Scientist: The target is a DUF4878 domain-containing protein: MKHLVICSLVLLFISCSQTKNLSPAETATIVAKSFFTKDEPVLKKHTTAEGYSSLITVQNMMPDSDKVIEVEILDEAIDKEIAWVKYKTTYDGKPGVFKLVKDNGQWMVTSKGPRERGPF

The starting nanobody, numbered sequentially along its chain, is: EVQLVESGGGVVQPGGSLRLSCAASGFILSELPSYWYRQAAGIERELIASIAFFGNTKYVDSVKGRFTISRDNSENTMYLQMNSLRAEDTGLYYCASLEVKDITPARIKRYWGQGTLVTVSS

Colleague: All structures and changes in binding here are computed predictions, with no measurement to confirm them.

Scientist: What does T104→W do in the binder's CDR3?

Colleague: It is predicted to be strongly deleterious. T104 rests against target L55 and hydrogen-bonds through its backbone to target K112. With tryptophan, no reliable binding pose emerges, perhaps because the large ring cannot fit.

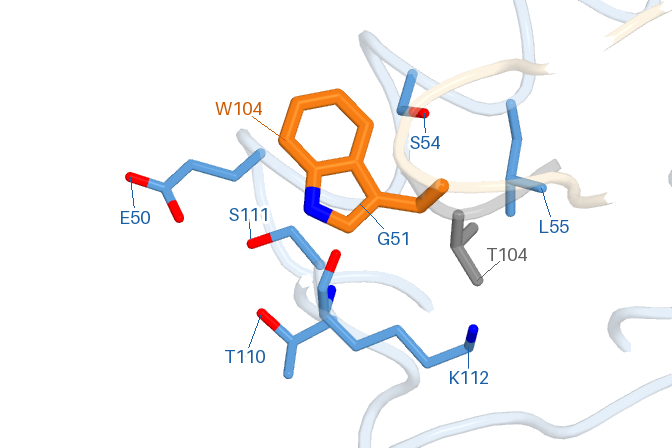
Binder T104→W near target S54, L55 and K112, with the old side chain gray, the new one orange and target residues blue. Here and below, any dashes link polar atoms that lie close in one sampled model; the text goes by what most predictions agree on, which may be fewer bonds.

Scientist: And T104→Y?

Colleague: Again a large predicted loss, with the binder's placement uncertain. Tyrosine retains a hydroxyl, but its ring may also be too bulky beside target L55.

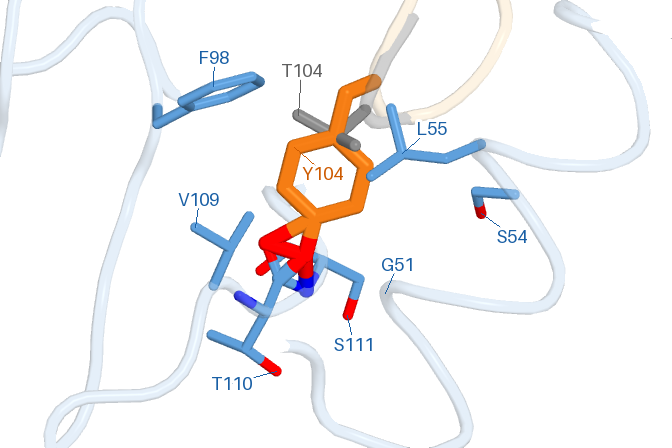
Binder T104→Y near target L55, F98 and T110.

Scientist: What about D102→K + R110→S, both in CDR3?

Colleague: That design is inferior by the score. Binder D102 forms a salt bridge with target K112, while binder R110 only grazes target M61. Charge reversal could turn attraction into repulsion, but the new pose is uncertain and neither mutation is tested alone.

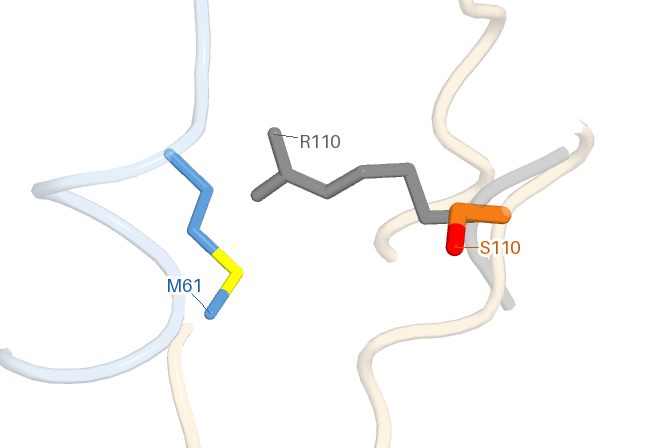
Binder R110→S, overlaid on the earlier pose, near target M61.

Scientist: How does P105→D fare in the same loop?

Colleague: The predicted effect is negative. P105 lies against target K112. Aspartate might seem a natural partner for lysine, yet it gives no dependable pose. Proline's rigidity may help shape the loop.

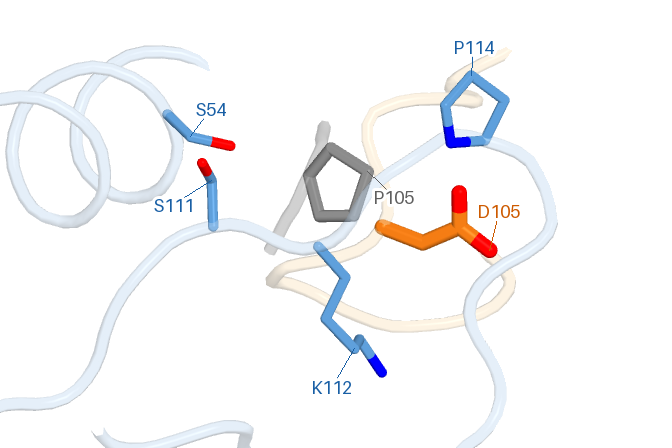
Binder P105→D near target S54, K112 and P114.

Scientist: And I103→G, also in CDR3?

Colleague: It is far inferior by the score. I103 nestles among target F35, L55, V58 and F98, and its backbone hydrogen-bonds to target S54. Glycine offers no side chain to cover that hydrophobic patch, which probably explains why the binder cannot be placed reliably.

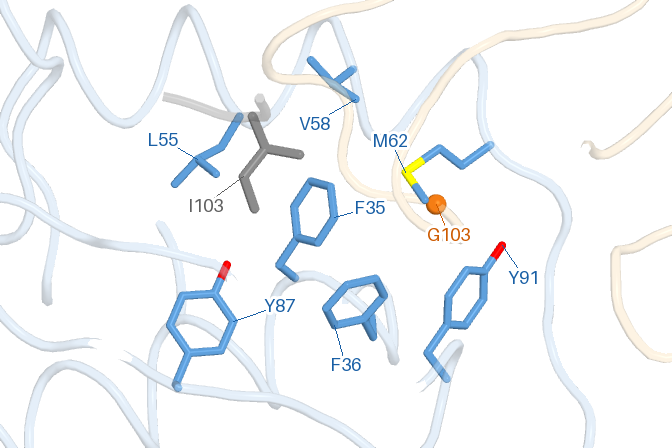
Binder I103→G, overlaid on the earlier pose, near target F35, L55 and V58.

Scientist: What happens with E31→I in CDR1?

Colleague: A large predicted loss. E31 only brushes target K94, so the contacts do not explain a drop this size, and the mutant has no trustworthy pose to inspect.

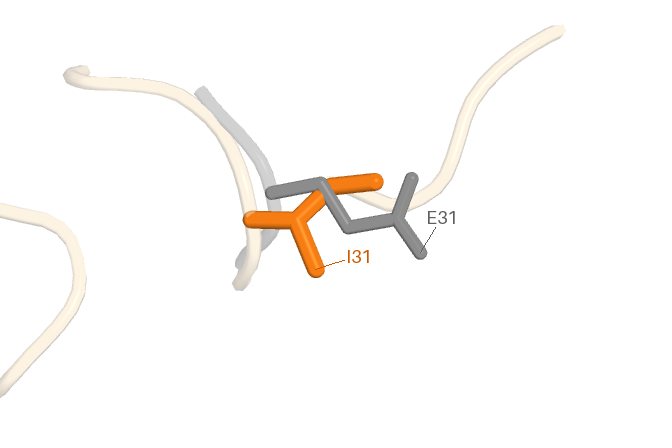
Binder E31→I, overlaid on the earlier pose, with no target residue close enough to draw.

Scientist: What about I51→M + N56→S in CDR2?

Colleague: The pair is predicted to be beneficial and replaces the starting design as the current lead. Neither residue at binder position 51 steadily touches the target. N56 skims target S65 and D66, whereas S56 sits against D66 and hydrogen-bonds to its backbone. Binder E31 also gains a backbone hydrogen bond to target K94. The shorter serine may fit this loop better, though methionine could contribute indirectly.

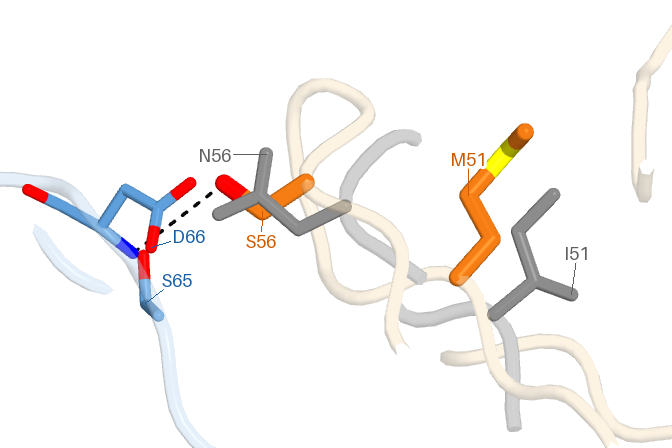
Binder I51→M + N56→S with target S65 and D66.

Scientist: On that lead, what does R107→L do in CDR3?

Colleague: Its predicted effect is strongly negative. R107 has only glancing contact with target G113, P114 and R115, and leucine leaves the pose unresolved. Those light contacts offer no clear explanation.

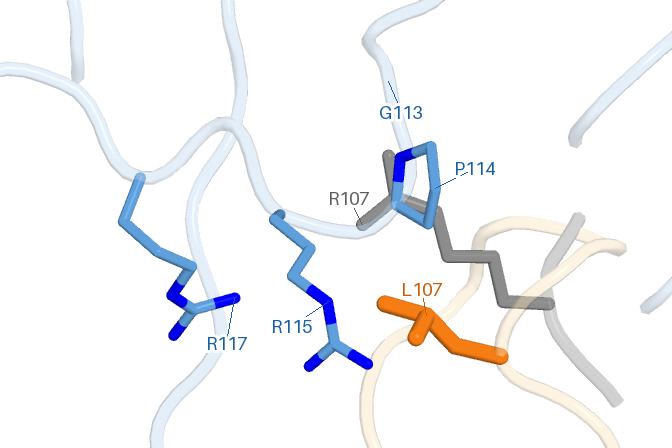
Binder R107→L near target P114, R115 and R117.

Scientist: And D102→E?

Colleague: It is predicted to be strongly deleterious. Glutamate keeps the charge behind the salt bridge to target K112, yet no convincing complex emerges. The site may need aspartate's shorter reach as well as its charge.

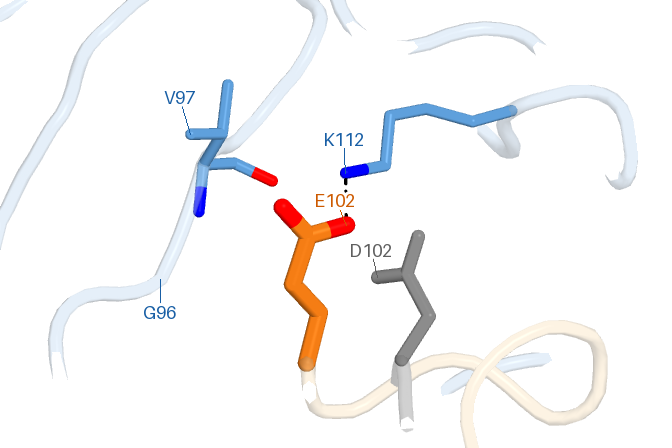
Binder D102→E near target G96, V97 and K112.

Scientist: How about T104→I?

Colleague: By the score, it is far inferior to the current lead. Threonine's contacts with target L55 and K112 give way to an uncertain pose. Isoleucine shares threonine's branching but, like tryptophan and tyrosine, is larger and more hydrophobic, suggesting that a small polar residue fits best.

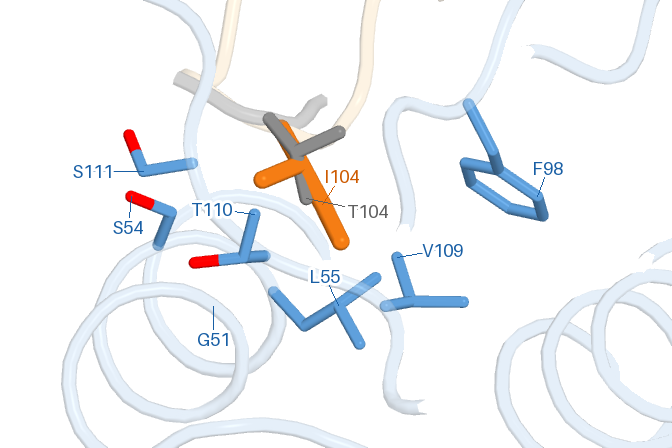
Binder T104→I near target L55, F98 and T110.

Scientist: What does F53→P do in CDR2?

Colleague: It brings a predicted gain and is carried forward. Proline keeps phenylalanine's contacts with target Y91 and D92. Binder S50 now meets target P63, binder A52 meets target Y91, and the backbone hydrogen bond to target K94 passes from binder E31 to V100. Binder F54 loses contact with target K67. Proline may hold CDR2 in a shape that seats its neighbors better.

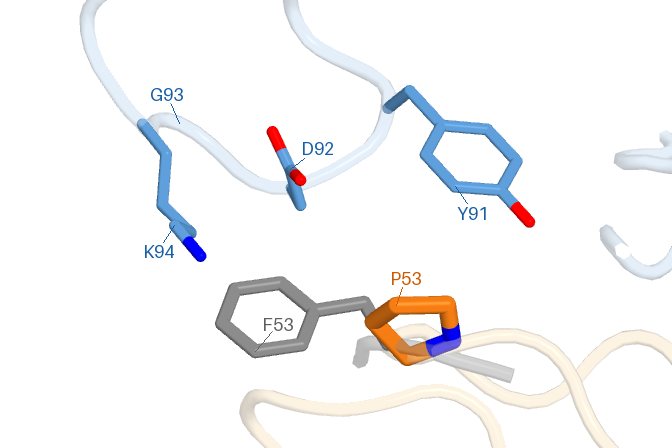
Binder F53→P near target Y91, D92 and K94.

Scientist: And next door, F54→Y?

Colleague: That is predicted to be neutral, so the current lead keeps F54. Phenylalanine touches target Y91 and D92, while tyrosine stays against D92 and hydrogen-bonds to its backbone. The bond from binder V100 to target K94 disappears, so the changes may cancel.

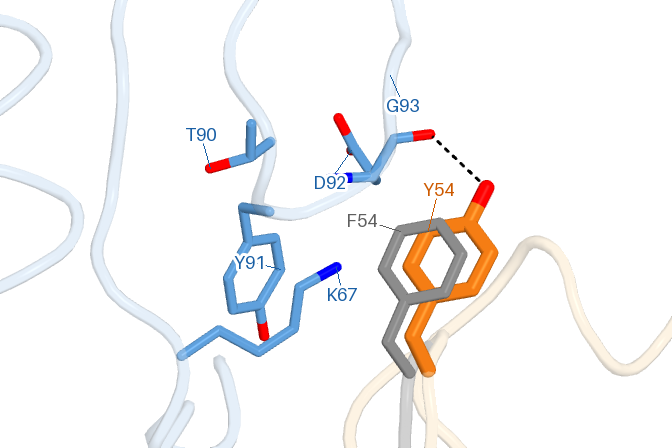
Binder F54→Y near target K67, Y91 and D92.

Scientist: What about E31→D + S50→R, in CDR1 and CDR2?

Colleague: Together they give a large predicted loss. Binder position 31 merely shifts a faint contact from target D92 to K94. R50 still touches target P63 but brings a positive charge near target K38. Binder V100 loses its bond to target K94, and binder T104 loses contact with target F98 and a hydrogen bond to target T110's backbone. Repulsion and crowding by arginine are plausible causes, but the two mutations are not separated.

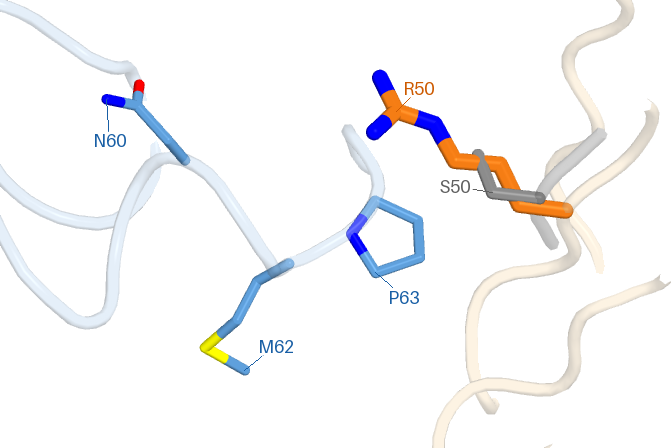
Binder S50→R near target N60, M62 and P63.

Scientist: How does Y35→H fare in CDR1?

Colleague: It is about level by the score, and the current lead stands. Histidine preserves the contact with target P63 but lacks tyrosine's hydrogen bond to target M61's backbone. Binder V100 also loses its bond to target K94, and binder R107 approaches the like-charged target R117. Neither hydrogen bond seems essential.

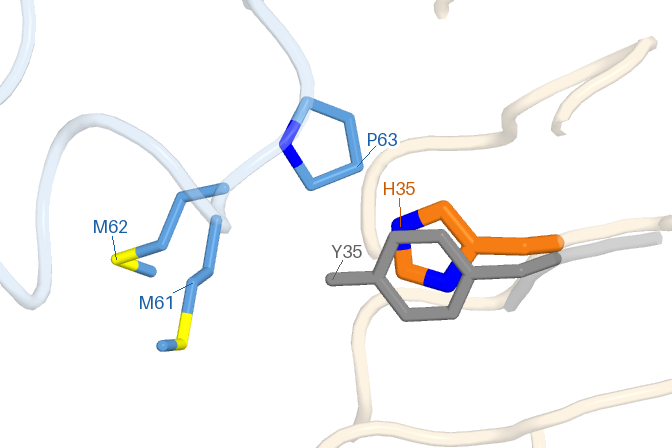
Binder Y35→H near target M61, M62 and P63.

Scientist: And K58→N in CDR2?

Colleague: The predicted effect is positive, making this the current lead. K58 forms a salt bridge with target D64 in the starting design but hardly reaches it by this stage. N58 hydrogen-bonds to that residue's backbone, and binder P33 gains contact with target M62. A short amide may suit this loop better than a long, flexible lysine.

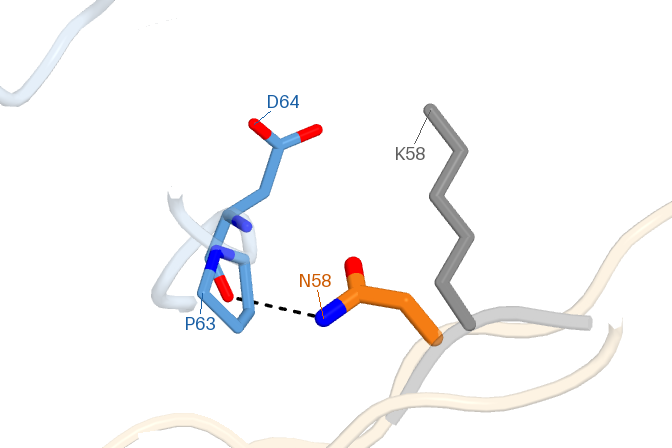
Binder K58→N near target P63 and D64.

Scientist: What about F54→G + I108→V, in CDR2 and CDR3?

Colleague: This design is superior by the score, and both mutations are kept. F54 lies against target K67 and D92, whereas glycine only grazes target K67 and Y91. V108 retains isoleucine's contacts with target V58 and M61. Binder D102 gains a hydrogen bond to target V97's backbone, and binder P105 meets target S54 and T57. In exchange, binder P33 leaves target M62, and binder V100 loses target V58 and K94. Smaller side chains may let the loops resettle, but neither mutation can be credited alone.

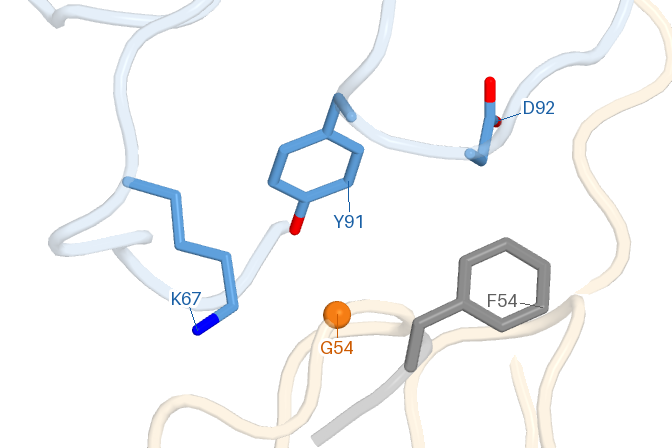
Binder F54→G near target K67, Y91 and D92.

Scientist: Which design ranks highest overall?

Colleague: The one carrying I51→M + F53→P + F54→G + N56→S + K58→N + I108→V. It shows a large predicted gain over the start, with a confidently modelled interface. Its sequence is: EVQLVESGGGVVQPGGSLRLSCAASGFILSELPSYWYRQAAGIERELIASMAPGGSTNYVDSVKGRFTISRDNSENTMYLQMNSLRAEDTGLYYCASLEVKDITPARVKRYWGQGTLVTVSS

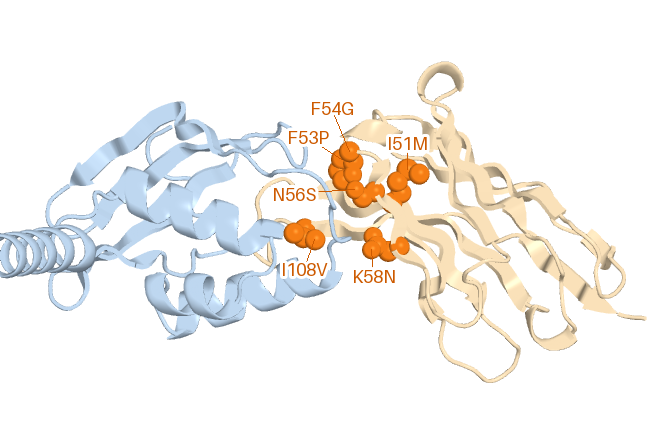
The final complex, with the target pale blue, the binder pale orange and side chains that differ from the start as orange spheres.

Scientist: So what does this target want from a binder?

Colleague: The predictions favor hydrophobic CDR3 side chains against the target's helices: I103 at target F35, L55 and V58 and the adjoining strand's F98, with binder L98 and V108 at target M61. Around these, they favor a short acid at binder 102 for target K112 and V97, a small polar threonine at binder 104 and proline at 105.

In CDR2, they favor compact residues: P53 against target Y91 and D92, and polar S56 and N58 bonding to the target backbone at D66 and D64. Binder P33, Y35 and S50 surround target P63, with histidine tolerated at binder 35 and no ring required at 54.

They argue against enlarging binder D102 or T104, stripping I103's side chain, putting aspartate at 105, or making E31 or R107 hydrophobic. Positive charge at binder 50 or 102, near target lysines, also looks unfavorable, though that evidence comes only from paired mutations.